Supplementary note: sequential mutation of a nanobody against a filamentous hemagglutinin N-terminal domain-containing protein

The target was a filamentous hemagglutinin N-terminal domain-containing protein from Campylobacter jejuni.

Target sequence: MLYQVGGGKFTHGTSGTIHTSGNTVTITGKGQNHVIQWGGGFNIAQGESVNFTTSGKNYLNIAYQKDASKINGALNGGNNNIFLVNPMGVLIGKTGTITAGKFVASTTPLNDENVKTFFKARS

Starting nanobody, numbered sequentially from its first residue: QVQLVETGGGLVQAGGSLRLSCAASGRSISNYYMAWFRQAPGTEREFVALIFTGGGKIYADSVKGRFVISRDNDKNMAYLQMNSLKSEDTAIYYCGAIPSGRDYYSVGAEAVDYWGQGTQVTVSS

All structures and outcomes described here were computed by models; none was measured in an experiment.

Mutant 1. The starting nanobody was the first parent, and two mutations were made in it: glycine 56 to tyrosine, in the second binding loop (CDR2), and serine 106 to glycine, in the third (CDR3). Predicted binding was greatly reduced, and the parent was kept. In the parent, Gly56 paired backbone to backbone with target Gly93, while Ser106 made only marginal contact with target Phe103 and Val104. In the mutant, neither position could be placed reliably against the target. The bulk of a tyrosine where there had been no side chain may have disturbed the close backbone pairing, but the two mutations were not separated.

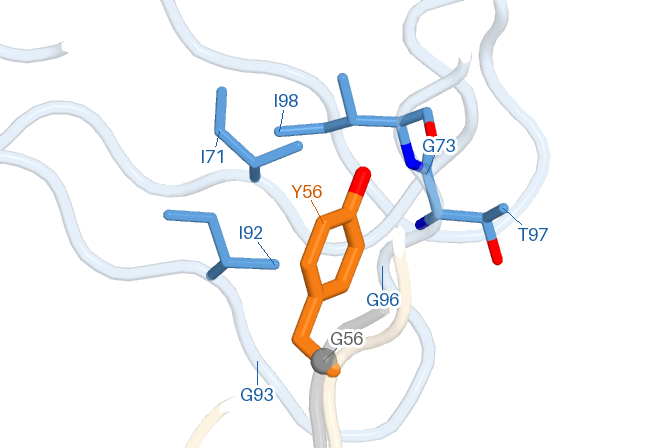
Close-up of glycine 56 to tyrosine, laid onto the parent's pose, with the old side chain in gray, the new one in orange and target residues Ile71, Gly73, Ile92, Gly93, Gly96, Thr97 and Ile98 in blue. Only one of the repeated predictions is pictured each time, with dashes for its possible hydrogen bonds; the text counts only contacts that most of the models share.

Mutant 2. Tyrosine 105, in CDR3, was mutated to phenylalanine. The predicted effect was positive, and this mutant became the parent. Tyr105 had paired through its backbone with target Ala105 and rested its ring against the same residue. Phe105 kept the backbone pairing, but its ring now lay against target Phe103. The mutation removes only a hydroxyl group, so the likely benefit is a less polar ring facing a nonpolar, aromatic neighbor.

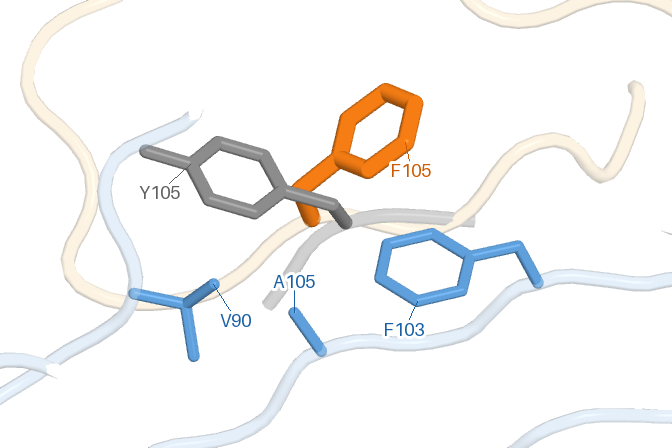
Close-up of tyrosine 105 to phenylalanine, with target residues Val90, Phe103 and Ala105.

Mutant 3. Two mutations were combined: phenylalanine 52 to leucine, in CDR2, and aspartate 103 to asparagine, in CDR3. Computed binding went up, and the double mutant became the parent. Leu52 covered target Ile92 just as Phe52 had. Asp103 had only grazed target Ser106 and Thr107, whereas the backbone of Asn103 formed hydrogen bonds with Thr107, one of them to that residue's backbone. Elsewhere, binder Ile58 reached target Ile92, Phe105 added contact with target Ala105, and Asp61 exchanged its packing against target Thr99 for a backbone pairing with target Ala100. Loss of the aspartate's negative charge may have eased the approach at position 103, but the gain cannot be assigned to either mutation.

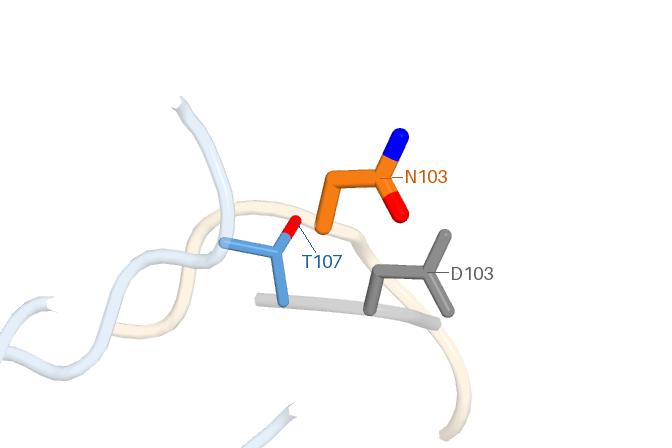
Close-up of aspartate 103 to asparagine, with target residue Thr107.

Mutant 4. Phenylalanine 105 was mutated to tyrosine, this time in the presence of Leu52 and Asn103. Predicted affinity was lower, and the parent was retained. Tyr105 held on to everything Phe105 had: the backbone pairing with target Ala105 and the packing against target Phe103 and Ala105. It even added contact with target Ile92, and binder Tyr59 gained contact with target Thr99. The extra contacts therefore do not explain the loss; a plausible reason is the cost of placing a polar hydroxyl near a largely nonpolar surface.

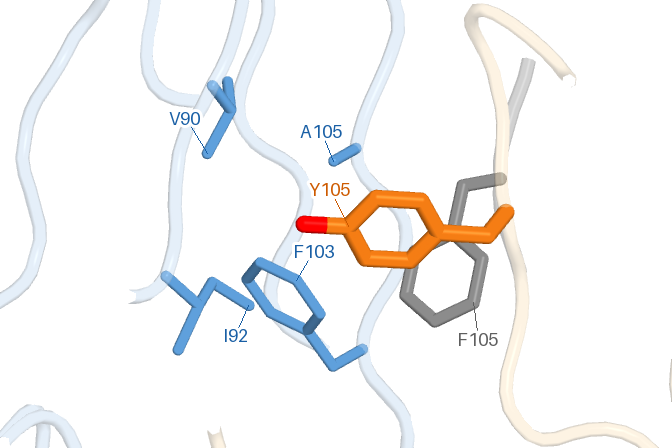
Close-up of phenylalanine 105 to tyrosine, with target residues Val90, Ile92, Phe103 and Ala105.

Mutant 5. Glycine 56, in CDR2, was mutated to aspartate. This was expected to hurt binding badly, and the parent stood. The glycine's backbone pairing with target Gly93 had no dependable counterpart in the mutant, whose residue 56 could not be positioned with confidence. Because this was a single mutation, the loss belongs to position 56. Aspartate is smaller than tyrosine but charged, which suggests that adding a side chain here is itself a problem.

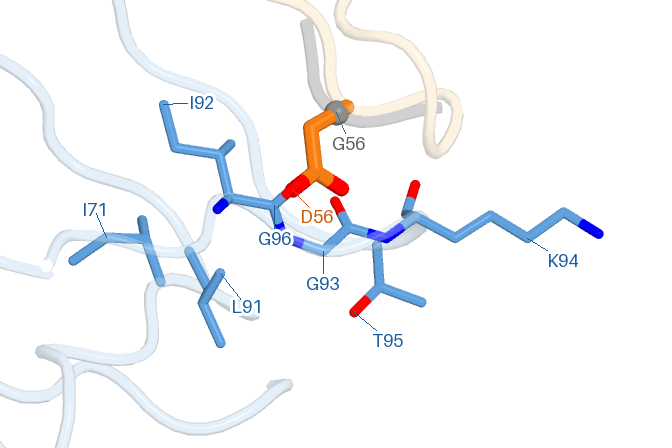
Close-up of glycine 56 to aspartate, laid onto the parent's pose, with target residues Ile71, Leu91, Ile92, Gly93, Lys94, Thr95 and Gly96.

Mutant 6. Two CDR3 mutations were made together: tyrosine 104 to serine and valine 107 to threonine. Predicted binding was improved by a large margin, and this mutant became the parent. Tyr104 had lain against target Val104; Ser104 instead touched target Ser106. Val107 had packed against target Lys102 and Phe103 while pairing through its backbone with Phe103. Thr107 kept that pairing and the contact with Phe103, and its side chain added a hydrogen bond to the Phe103 backbone. Threonine combines a hydroxyl with a methyl group, which may suit a site offering both a polar backbone and an aromatic ring. The share owed to Ser104 remained unknown.

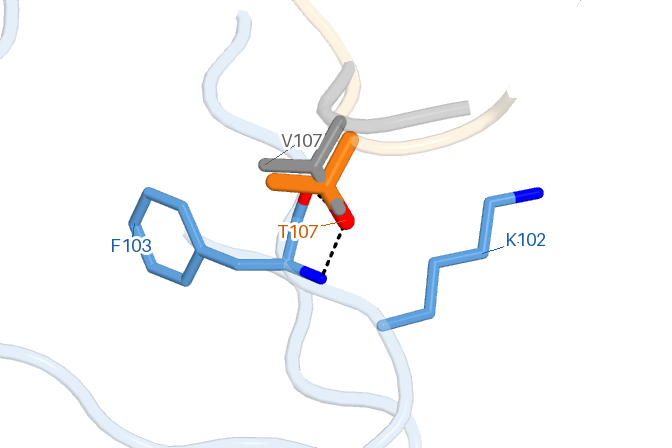
Close-up of valine 107 to threonine, with target residues Lys102 and Phe103.

Mutant 7. Serine 106 was mutated to aspartate and threonine 107 to serine, both in CDR3. Predicted affinity was much lower, and the parent was unchanged. Ser106 had made only slight contact with target Lys102, Phe103 and Val104; Asp106 settled against Val104. Ser107 preserved both the backbone pairing and the side-chain hydrogen bond to target Phe103, but no longer packed against that residue. A negative charge beside a nonpolar valine and the loss of threonine's methyl group are both possible causes, and the pair does not tell them apart.

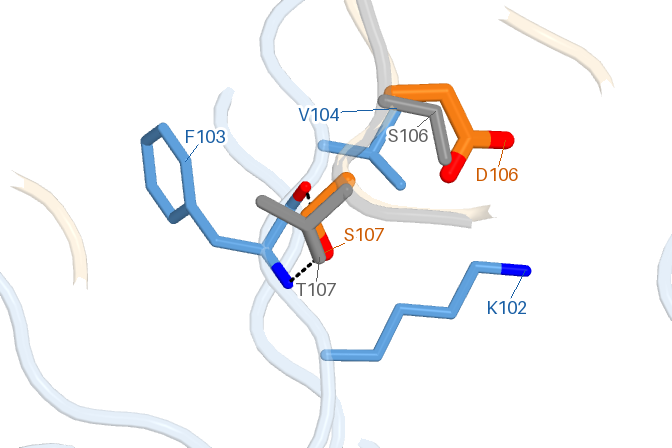
Close-up of threonine 107 to serine and serine 106 to aspartate, with target residues Lys102, Phe103 and Val104.

Mutant 8. Glycine 54, in CDR2, was mutated to asparagine, and serine 106, in CDR3, to glycine. Predicted binding was essentially unchanged, so the parent was kept. Gly54 had only brushed target Gly93 and Lys94, whereas the side chain of Asn54 formed a hydrogen bond to the backbone of target Ile92. Gly106 stayed in marginal contact with target Phe103 and Val104. Meanwhile, binder Phe105 gave up target Phe103 for Val90 and Ile92. The new hydrogen bond may have been offset by that shift.

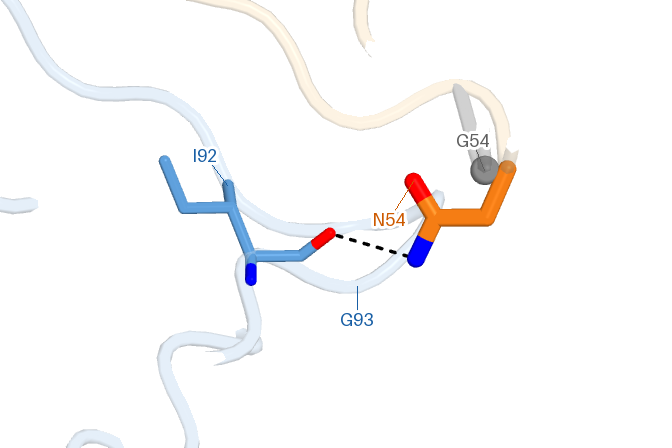
Close-up of glycine 54 to asparagine, with target residues Ile92 and Gly93.

Mutant 9. Leucine 52 was mutated to phenylalanine and phenylalanine 105 to tyrosine. Computed binding went down, and the parent remained in place. Phe52 still covered target Ile92. Tyr105 kept its backbone pairing and its contact with target Ala105, and its side chain hydrogen-bonded to the backbone of target Val90, but its packing moved from Phe103 to Ile92. The backbone pairing between binder Asp61 and target Ala100 was also lost. Tyrosine 105 had already been unfavorable alone in mutant 4, so the effect of Phe52 is unresolved.

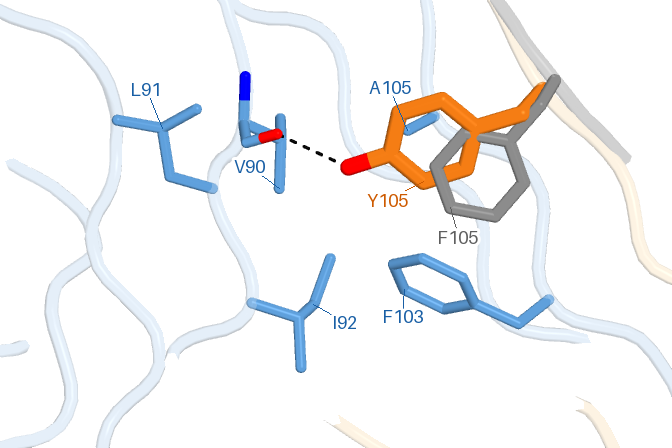
Close-up of phenylalanine 105 to tyrosine, with target residues Val90, Leu91, Ile92, Phe103 and Ala105.

Mutant 10. Threonine 107, in CDR3, was mutated to alanine. The predicted effect was strongly negative, and the parent was retained. Ala107 kept the backbone pairing with target Phe103 but lost both the side-chain hydrogen bond to that residue's backbone and the packing against it. A new backbone pairing between binder Gly56 and target Ile92 did not compensate. As a single mutation, this points to the threonine side chain itself: alanine has no hydroxyl and less bulk to offer.

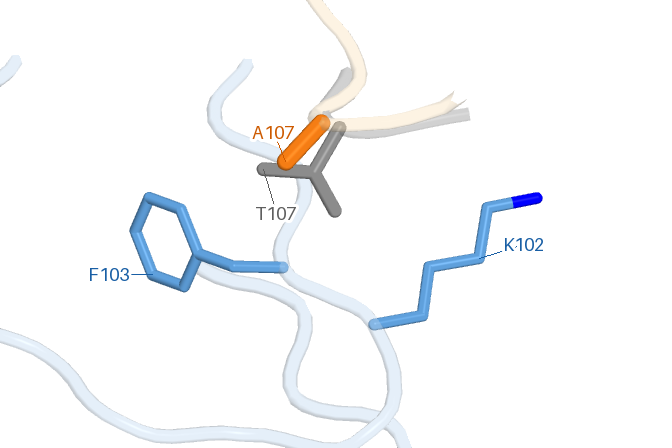
Close-up of threonine 107 to alanine, with target residues Lys102 and Phe103.

Mutant 11. Serine 106 was mutated to valine and threonine 107 to glycine. Predicted binding was greatly reduced, and the parent stood. Neither new residue could be placed reliably, so the slight contacts of Ser106 and the fuller set made by Thr107 with target Phe103 had no trustworthy replacement. Glycine has no side chain with which to bond or pack, which may account for part of the loss; the role of Val106 was not isolated.

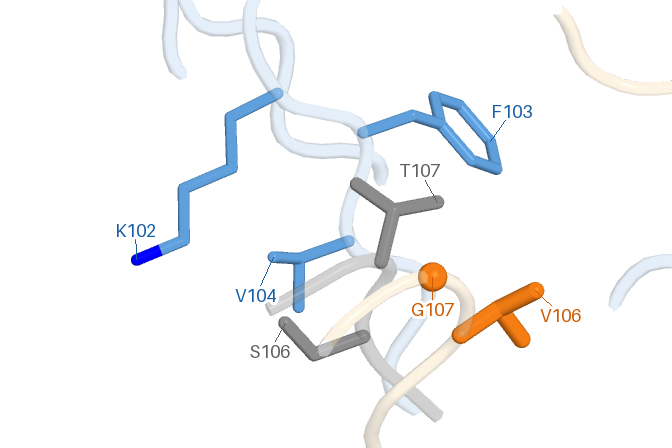
Close-up of serine 106 to valine and threonine 107 to glycine, with target residues Lys102, Phe103 and Val104.

Mutant 12. Serine 104 was mutated to isoleucine and phenylalanine 105 to tyrosine. The combination was expected to hurt binding severely, and the parent was kept. Ile104 still lay against target Ser106. Tyr105 hydrogen-bonded through its side chain to the backbone of target Val90 and packed against Val90, Ile92 and Ala105, but left Phe103. Binder Asn103 lost one of its backbone's hydrogen bonds to target Thr107. The drop was larger than that seen for tyrosine 105 alone, so isoleucine, a greasy residue facing a polar serine, may have added to the harm.

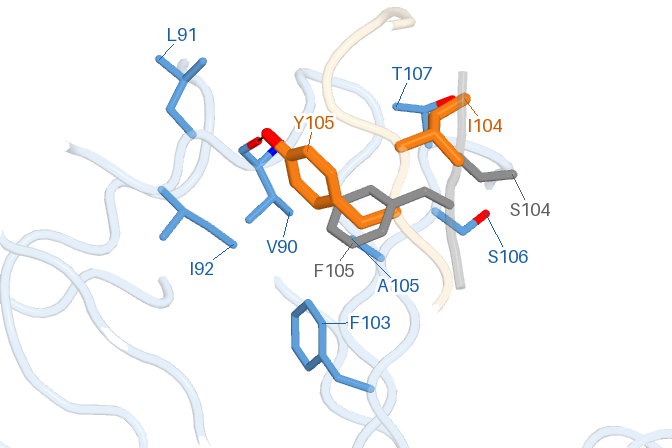
Close-up of phenylalanine 105 to tyrosine and serine 104 to isoleucine, with target residues Val90, Leu91, Ile92, Phe103, Ala105, Ser106 and Thr107.

Mutant 13. Alanine 109, toward the far end of CDR3, was mutated to proline. Predicted binding was unchanged to within a small margin, and the parent was not replaced. Neither the alanine nor the proline made any lasting contact with the target, which is consistent with the absence of an effect.

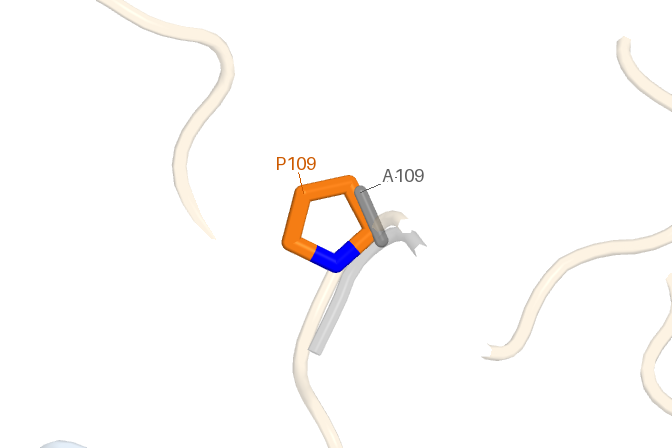
Close-up of alanine 109 to proline, with no target residue close enough to be drawn.

Mutant 14. Asparagine 103 and phenylalanine 105, both in CDR3, were each mutated to lysine. Predicted affinity was far lower, and the parent was retained. Lys103 kept the backbone hydrogen bonds to target Thr107. Lys105 kept its backbone pairing with target Ala105 and gained a side-chain hydrogen bond to the backbone of target Val90, but the packing against Phe103 and Ala105 disappeared. Binder Asp61 also lost its pairing with target Ala100, touching Thr99 instead. Replacing an aromatic ring with a charged chain on a nonpolar patch is a likely contributor, although Lys103 cannot be cleared.

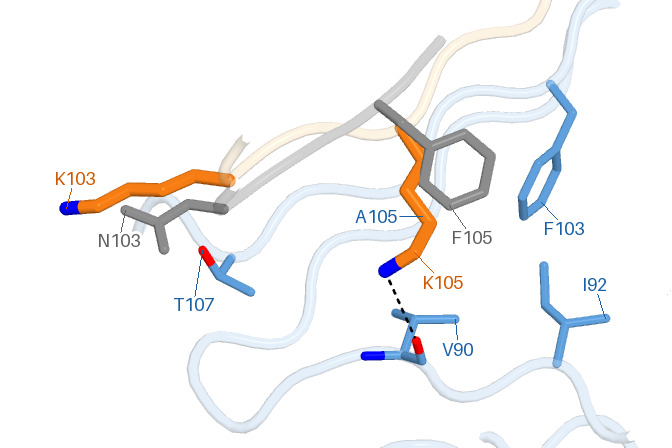
Close-up of phenylalanine 105 to lysine and asparagine 103 to lysine, with target residues Val90, Ile92, Phe103, Ala105 and Thr107.

Mutant 15. Two neighboring CDR2 mutations were made: lysine 57 to methionine and isoleucine 58 to tryptophan. Computed binding went down sharply, and the parent remained. Lys57 had paired through its backbone with target Gly96 and Ile98, and Ile58 had filled a nonpolar site formed by Ile92, Ile98 and Phe103. Neither replacement gave a dependable placement. Tryptophan's much greater size may not fit where isoleucine sat, but the contribution of Met57 is unknown.

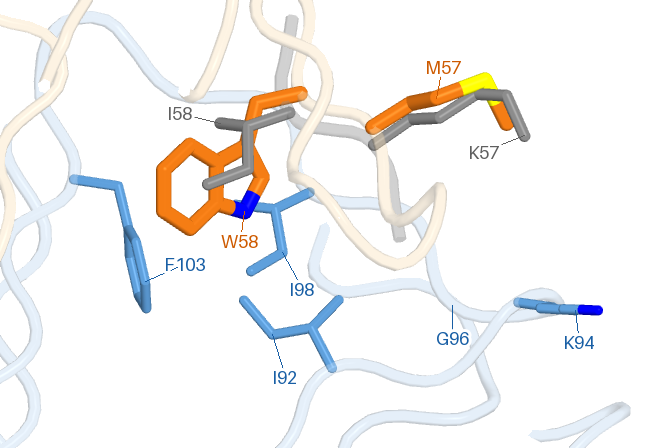
Close-up of isoleucine 58 to tryptophan and lysine 57 to methionine, with target residues Ile92, Lys94, Gly96, Ile98 and Phe103.

Mutant 16. Glycine 56 and lysine 57, in CDR2, were both mutated to arginine. Predicted binding was greatly reduced, and the parent was kept. Arg56 gained contacts, with side-chain hydrogen bonds to the backbones of target Ile92 and Gly93 and packing against Ile92, Gly93 and Lys94. Arg57, however, lost the backbone pairing with target Gly96 and Ile98. Binder Leu52 came away from Ile92, Tyr59 from Thr97, and Asp61 from its pairing with Ala100. The large side chain at position 56 probably gained its contacts at the expense of its neighbors.

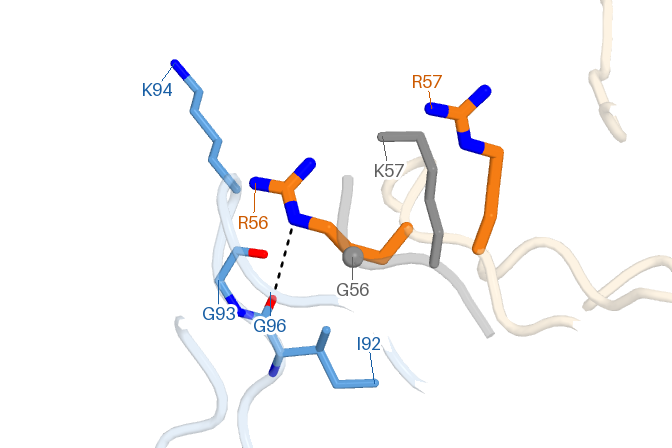
Close-up of glycine 56 to arginine and lysine 57 to arginine, with target residues Ile92, Gly93, Lys94 and Gly96.

Mutant 17. Serine 104 and phenylalanine 105, in CDR3, were both mutated to tyrosine. Predicted affinity was lower, and the parent was not displaced. Tyr104 still touched target Ser106. Tyr105 kept its backbone pairing and its contacts with target Phe103 and Ala105, and added Ile92, while binder Asp61 lost its pairing with target Ala100. Tyrosine 105 had been unfavorable by itself, so this result does not show whether Tyr104 did any harm.

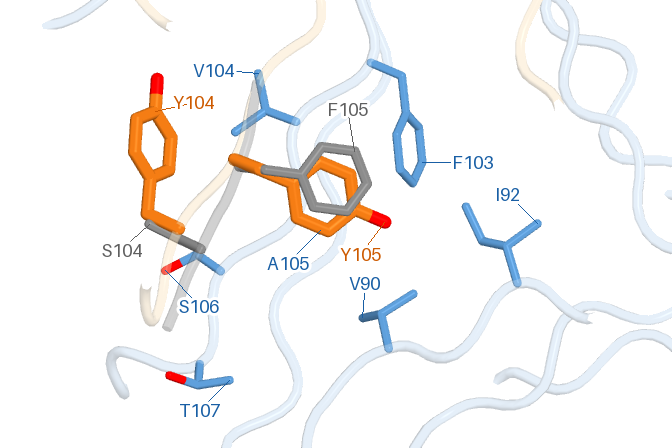
Close-up of phenylalanine 105 to tyrosine and serine 104 to tyrosine, with target residues Val90, Ile92, Phe103, Val104, Ala105, Ser106 and Thr107.

The best design overall was mutant 6, predicted to bind far better than the starting nanobody. It carried leucine 52, asparagine 103, serine 104, phenylalanine 105 and threonine 107.

Final nanobody sequence: QVQLVETGGGLVQAGGSLRLSCAASGRSISNYYMAWFRQAPGTEREFVALILTGGGKIYADSVKGRFVISRDNDKNMAYLQMNSLKSEDTAIYYCGAIPSGRNSFSTGAEAVDYWGQGTQVTVSS

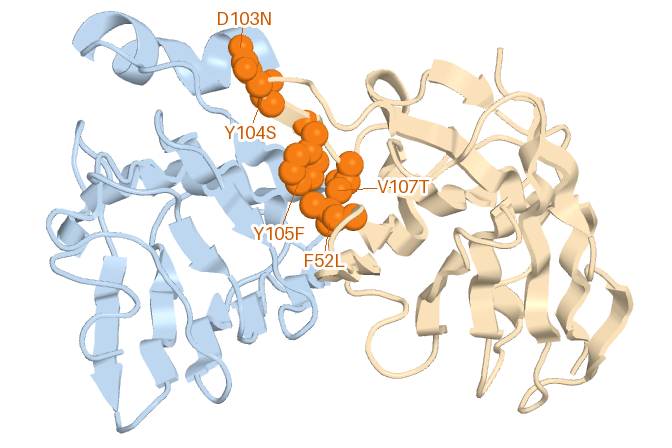
The whole final complex, with the target in pale blue, the binder in pale orange and the side chains that differ from the start shown as orange spheres.

What this target wants from a binder, according to the predictions, is backbone pairing along target residues 96 to 107, with side chains that fit between those pairings. In CDR3, position 105 favored phenylalanine against target Phe103 and Ala105: tyrosine was worse alone, and lysine failed in a pair. Position 107 favored threonine, which both hydrogen-bonds and packs at Phe103. Alanine alone was much worse, and serine and glycine failed alongside changes at 106. Asparagine at 103 and serine at 104 belonged to improved designs, but their separate value is unproven.

In CDR2, glycine at 56 appeared essential, since aspartate alone was very damaging and tyrosine and arginine failed in pairs. A nonpolar residue at 52 covered target Ile92, with leucine present in the best design. Lysine 57, through its backbone, and isoleucine 58, through its nonpolar side chain, are best left alone, though they were never tested singly. Tyr59, Asp61 and Lys64 also contacted the target but were not varied.

The predictions advise against side chains at position 56, polar or charged replacements for Phe105, and loss of the threonine side chain at 107. More contacts did not guarantee a better prediction, as tyrosine 105 and arginine 56 showed. Position 109 tolerated proline, and asparagine 54 with glycine 106 was neutral, so these sites offer freedom but no evident gain.